Fitting a minibinder to the arginine repressor

This site on the bacterial arginine repressor poses a mixed chemical problem. Alanines, leucines and a proline offer nonpolar surface, while serines, threonines and charged side chains lie close by. A binder has to cover the nonpolar parts without stranding polar groups away from water or a partner.

Target sequence: MKTRRLSAIRQVVEGEPVHSQEELRQRLVTMGFDVTQATLSRDIKELGLVKRAADGAYQRAGGDAAPSTAAAAVALSRALGEFLLTVDVAQQLVVIKTGPGQAQMLALAVDRARLPDVVGTIAGDDTILVVCRDQRCAQSTRATLEHLASEA

Starting binder, a 65-residue minibinder: SEQEEFYAVVAARYRRAKNRALRRGDEARRQSLLESMRIQLDAVEFYGRLPNYARDLRELIADLQ

Here is the predicted structure of the unmutated complex.
């Protein structure tokens, strides 16, 4: 079934570096998918997979070789431990203070986490506004950030 | 989902913090963790998202109560 095949392709390319279409096909065969190169080529295009310039492995187009979501959590925790000074909630906004010039680096780590309660962020020099849908989301987001910072 | 992977890391850190607080008898930290997790569980349940994280939070809260 096409849906299961597309899901398997995503699982393989996200789980390990795959450098050729034949390598991808071989991995899919071990998962029980008997696909032609023509079918796989169409699947690659449909999924928007491209090869990274750095090593030639498949990745999603528009994904900037983003780390796995588990790696994003670790990176956010480290950035919070290094740059977070205070965090507070104003209605649906989480207000983060950093040292001078450090807001952009922390905001990037927050954006890469793709938190479901966060609509977006704006970073200045020492301040990040994390826009949430409502106060419940803002309080939950603050709690997550404080916990990751304390356990960094 | 990908967000569940992120929150699996968050839950693992809560579990380590819980184990540390219980081992040390750190009542202030125990209460802080409970408050933090209850705030998150409230949001997760209200929006009906992250079922694995919600389950993790319920388990951790029960362990700390």
């Amino acid at each position: 079934m096409k849906t299961r095949r597309l899901s398997a392709i995503r699982q393989v390319v996200e789980g390990e570096p795959v450098h050729s279409q034949e390598e991808l096909r071989q991995r899919l065969v071990t998962m029980g998918f008997d696909v032609t190169q023509a079918t796989l080529s169409r699947d690659i295009k449909e999924l928007g997979l491209v090869k990274r310039a750095a090593d030639g492995a498949y990745q999603r187009a528009g994904g900037d070789a983003a780390p796995s979501t588990a790696a994003a959590a670790v990176a956010l925790s480290r950035a919070l431990g290094e740059f977070l000074l205070t965090v507070d909630v104003a209605q649906q906004l989480v207000v983060i203070k950093t040292g001078p010039g450090q807001a952009q680096m922390l905001a990037l780590a927050v954006d890469r986490a793709r938190l479901p309660d966060v609509v977006g962020t704006i970073a200045g020099d020492d301040t990040i506004l994390v826009v949430c849908r409502d106060q419940r989301c803002a309080q939950s987001t603050r709690a997550t950030l404080e916990h990751l910072a304390s356990e960094a | 989902s990908e967000q569940e992977e992120f929150y699996a890391v968050v839950a693992a850190r809560y579990r380590r913090a819980k184990n540390r607080a219980l081992r040390r008898g750190d009542e202030a930290r125990r209460q802080s963790l409970l408050e933090s997790m209850r705030i998150q569980l409230d949001a997760v349940e209200f929006y009906g998202r992250l079922p694995n994280y919600a389950r993790d939070l319920r388990e951790l809260i029960a362990d700390l109560q």

All structures and outcomes here come from computer modelling, and none has been measured in an assay. Each variant is compared with the parent sequence, meaning the best design up to that point.

Is the binder worse after R13I+Y47N? On its first helix, R13 hydrogen-bonds to target S77 and the backbone of E151, and packs against H147 and E151. On its second, Y47 hydrogen-bonds to target D134 and rests on C137.

Prediction: Yes, it binds far worse. I13 keeps the packing but cannot make the hydrogen bonds, and N47 only grazes target D117 and C137. Losing polar partners on both helices probably matters, though the pair does not reveal each substitution's share.

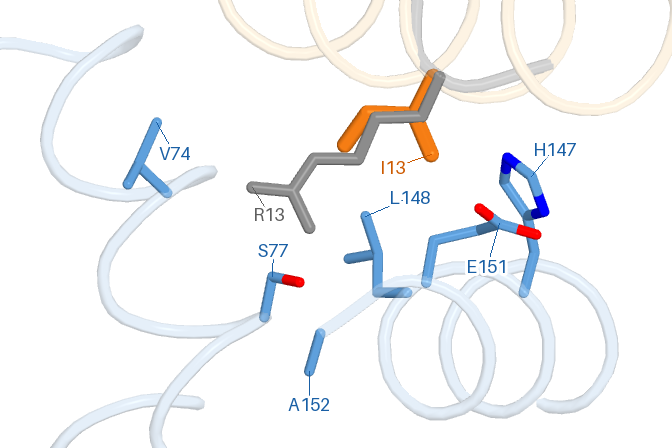
R13I near target S77, H147 and E151, with the old side chain gray, the new one orange and target residues blue. Here and below, any dashes link polar atoms that lie close in one sampled model; a bond that most other predictions lack is treated as absent in the text.

Would Q3M+I39Q be a step backward? Binder Q3, early in the first helix, hydrogen-bonds to the backbone of target R114 and lies against P116. Binder I39, in the second, packs against target Q139.

Prediction: Yes, binding worsens. M3 contacts target L115 and P116 but gives up the hydrogen bond, while Q39 trades its packing for a hydrogen bond to target R142. Either exchange could be responsible.

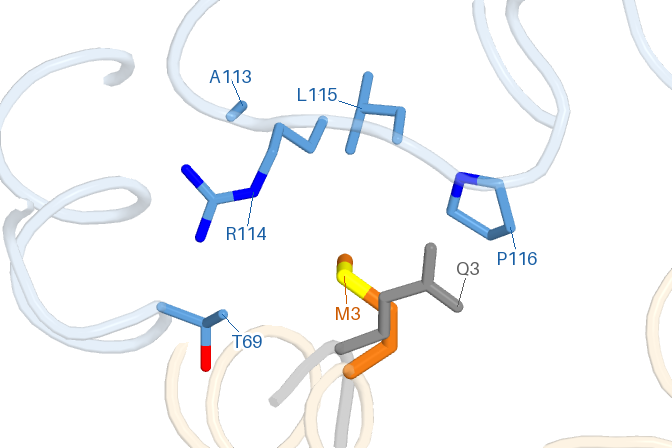
Q3M beside target R114, L115 and P116.

Is R29Y+Q40R an upgrade? On the binder's second helix, R29 forms a salt bridge with target E151 and a hydrogen bond to S150. Binder Q40 packs against target A143 and T144 and hydrogen-bonds to T144.

Prediction: No, a large downgrade. The complex cannot be modelled with confidence, so there are no new contacts to read. Tyrosine cannot keep the salt bridge and arginine may be too bulky at position 40, but both explanations are guesses.

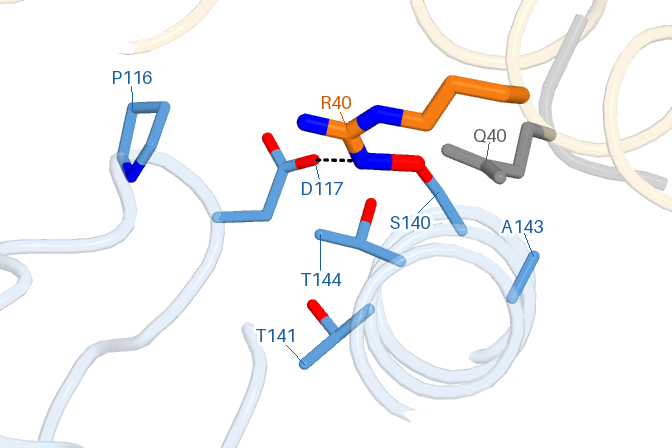
Q40R with target S140, A143 and T144.

Is Y47A+L50M at least as good as the parent sequence? Binder Y47 reaches target D134 and C137, while L50, in the loop after the second helix, just brushes target P116.

Prediction: No, it falls short. A47 makes no lasting contact, and M50 remains as marginal as the leucine. The missing tyrosine ring and hydroxyl are the likelier cause, although the methionine may contribute.

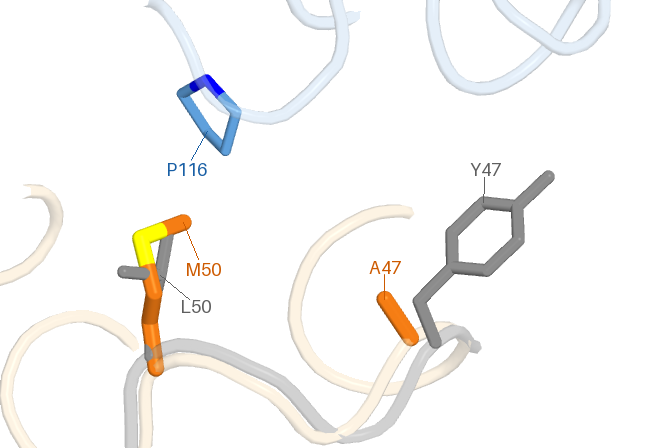
Y47A+L50M and target P116, with the old binder overlaid on the new pose.

Does V10N make this a worse binder? V10 sits in the binder's first helix, against target L148.

Prediction: Yes, it binds far worse. No reliable binding arrangement emerges. Asparagine probably fails because a leucine offers its amide no hydrogen-bond partner, and it is also a poor helix former.

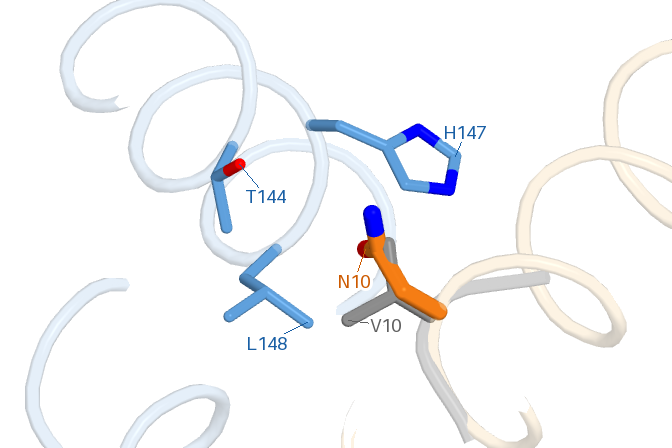
V10N with target T144, H147 and L148.

Would A43Q+Y47L set the binder back? A43, in its second helix, rests against target R136, and one turn along, Y47 meets target D134 and C137.

Prediction: Yes, binding weakens. Q43 hydrogen-bonds to target D117 and packs against D117, R136, C137 and S140, but L47 only skims D117. Binder Q3 also loses its bond to target R114. The glutamine's gains may not cover these losses, though its own effect is unknown.

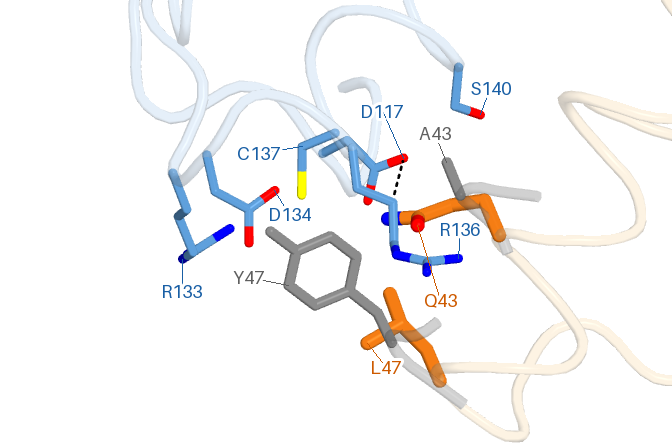
A43Q+Y47L among target D117, D134, R136, C137 and S140.

Is R20K an upgrade? R20, in the binder's first helix, forms a salt bridge with target E151.

Prediction: No, more of a sidegrade, and the parent sequence stays. K20 keeps the positive charge but holds no consistent contact with the target. This salt bridge therefore seems dispensable, perhaps because binder R29 also pairs with target E151.

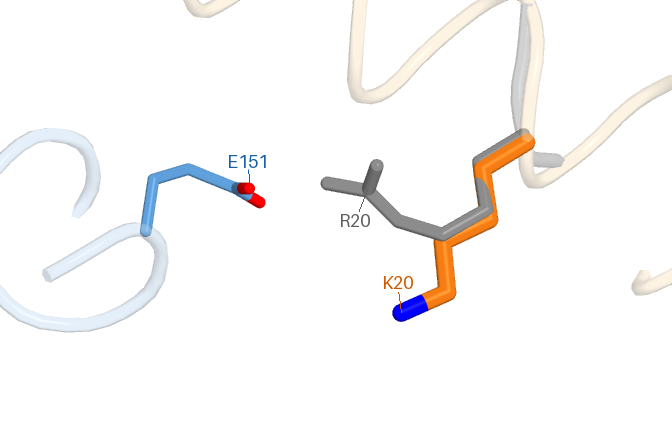
R20K and target E151.

Suppose we need a binder at least as good as the parent sequence. Does A17D clear that bar? A17, in the first helix, lies at the fringe of target H147 and E151.

Prediction: No, it misses. D17 packs against target H147, while binder R13 gains a hydrogen bond to the backbone of target S150 and stops packing against E151. An acid this near E151 may be repelled, or may draw the arginine out of place.

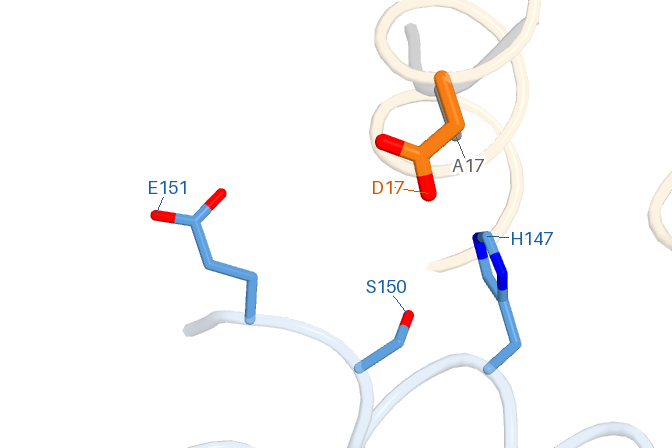
A17D near target H147, S150 and E151.

Is the binder worse with A43D? The small methyl group of binder A43 touches target R136.

Prediction: No, it binds better, and A43D joins the parent sequence. D43 keeps the contact with target R136 and adds packing and a hydrogen bond to S140. It also comes close to the like charge of target D117. The new bond and the positive R136 nearby plausibly outweigh that repulsion.

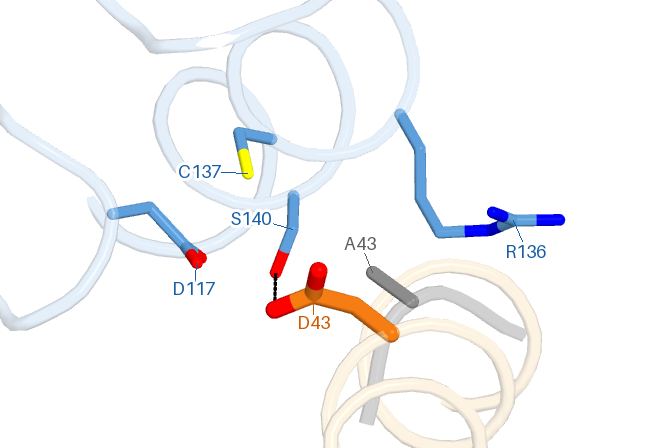
A43D with target D117, R136, C137 and S140.

Would F6W be a step backward? F6, on the binder's first helix, sits in a nonpolar patch formed by target A72, A73, L76, A113, L115 and L148.

Prediction: Yes, binding worsens. W6 keeps most of these neighbors, leaves target A72 and reaches T69 and T144. Meanwhile, binder E2 and E5 lose their hydrogen bonds to target T69. The larger ring seems to fit only by displacing the start of the helix.

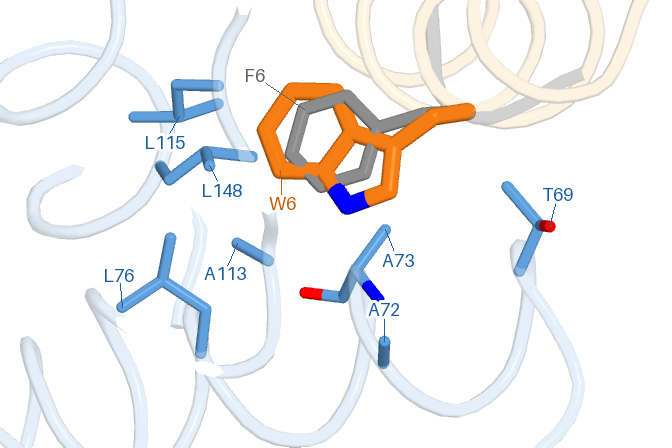
F6W with target T69, A73, L76, A113, L115 and L148, the old binder overlaid on the new pose.

Is F6M an upgrade? Here a flexible side chain replaces the binder's ring, which spans the target patch from A72 to L148.

Prediction: No, a steep downgrade. M6 touches only target A73 and L115, and binder R49 comes away from target P116. Being nonpolar is apparently not enough, since a slender chain covers less of the patch than a flat ring.

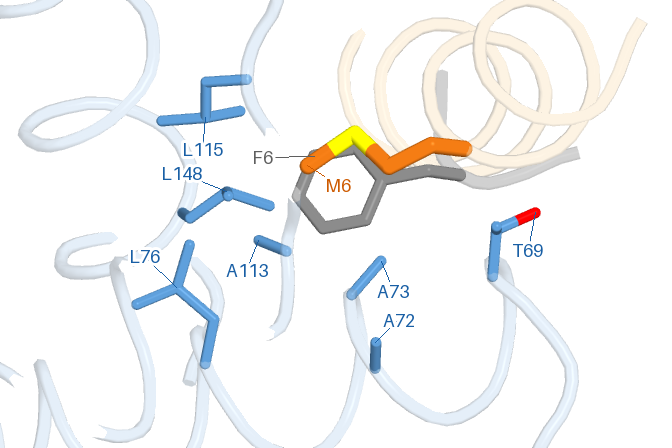
F6M amid target A72, A73, L76, A113, L115 and L148.

Does E2D+R13I at least match the parent sequence? Binder E2 packs against target T69 and makes a backbone hydrogen bond with it. Binder R13 hydrogen-bonds to target S77 and lies along H147 and E151.

Prediction: No, it falls short. D2 preserves the glutamate's contacts, whereas I13 loses the bond to target S77, and binder V10 slips off target L148. That points toward R13I without isolating it.

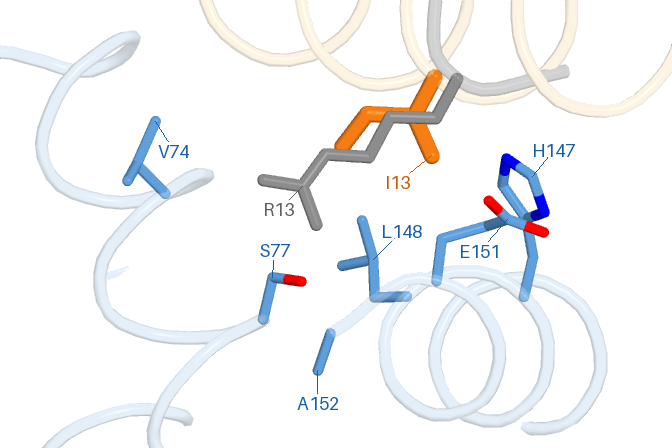
R13I with target S77, H147, L148 and E151.

Does S36R leave us with a worse binder? S36, in the second helix, makes only glancing contact with target A143.

Prediction: Yes, it binds worse. R36 packs against target A143, E146 and H147, with no salt bridge to E146. Binder R13 gains a hydrogen bond to the backbone of target L148, but binder Q40 stops packing against target T144. The added bulk may disturb the fit, though the contacts give no clear reason.

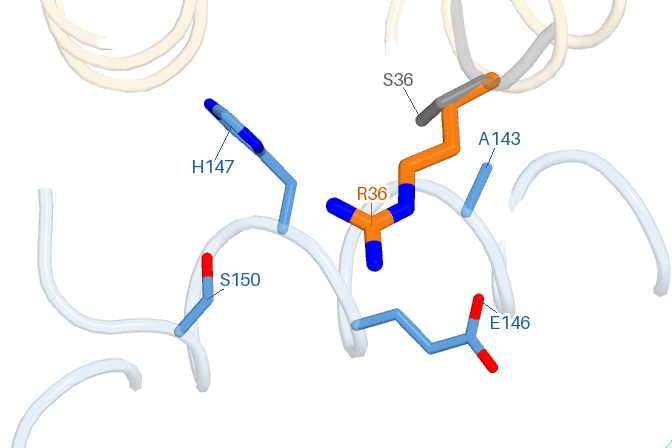
S36R next to target A143, E146, H147 and S150.

Would E2S+Q40T be a step backward? Binder E2 has its packing and backbone hydrogen bond at target T69. In the parent's second helix, Q40 faces target A143 and T144, hydrogen-bonding to the latter.

Prediction: No, a step forward, and both substitutions enter the parent sequence. S2 keeps just the backbone bond, and T40 packs against target S140 instead. These contacts do not explain the gain. Shorter side chains may let the helices settle more comfortably, but neither substitution can be credited alone.

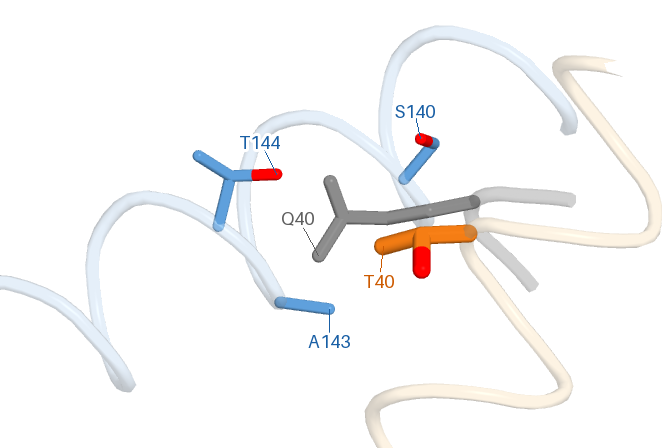
Q40T with target S140, A143 and T144.

Is R13I on its own an upgrade? Binder R13 still hydrogen-bonds to target S77 and packs against H147 and E151.

Prediction: No, a downgrade. I13 retains the packing and binder A17 gains contact with target E151, but the bond to S77 is gone. With the substitution isolated, the arginine's polar tip, and perhaps its charge near E151, appears to supply something isoleucine cannot.

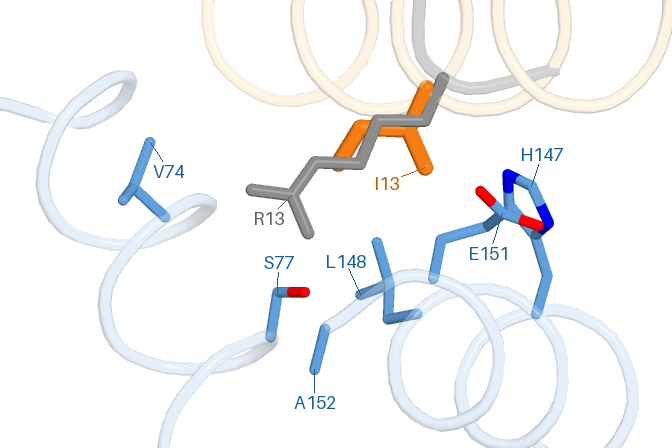
R13I alongside target S77, H147 and E151.

Does F6I reach the standard of the parent sequence? In this parent, binder F6 packs against target T69, A72, A73, A113 and L115.

Prediction: No, it falls far short. I6 reaches only target T69 and A113. Binder S2 and E5 lose their hydrogen bonds to target T69, and binder Q3 loses its bond to target R114. The short, branched side chain probably underfills the patch, loosening this end of the helix.

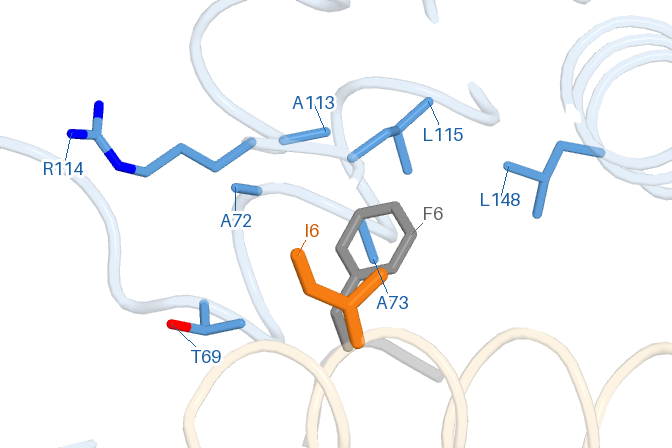
F6I with target T69, A72, A73, A113, R114 and L115.

The best design overall carries E2S+Q40T+A43D. It is predicted to bind better than the starting design, and its interface is modelled with confidence.

Final binder: SSQEEFYAVVAARYRRAKNRALRRGDEARRQSLLESMRITLDDVEFYGRLPNYARDLRELIADLQ

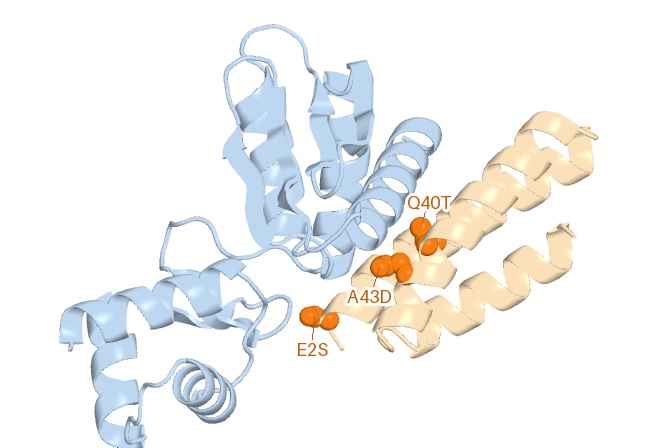
The whole final complex, with the target pale blue, the binder pale orange and side chains that differ from the start as orange spheres.

For this target, the predictions favor a nonpolar core on the binder's first helix. Position 6 does best with phenylalanine against target A73, A113 and L115: tryptophan seems too large, and methionine and isoleucine cover too little. Valine suits position 10 against target L148, and arginine suits position 13, where it reaches target S77.

On the second helix, the predictions favor aspartate at 43, beside target S140 and R136. Tyrosine at 47 looks worth keeping for target D134 and C137, although it is only ever replaced alongside another substitution. Serine at 2 and threonine at 40 are favored as a pair, and position 20 tolerates lysine. The changes to avoid are those that put a polar amide at 10, an acid at 17 near target E151, or a bulky arginine at 36.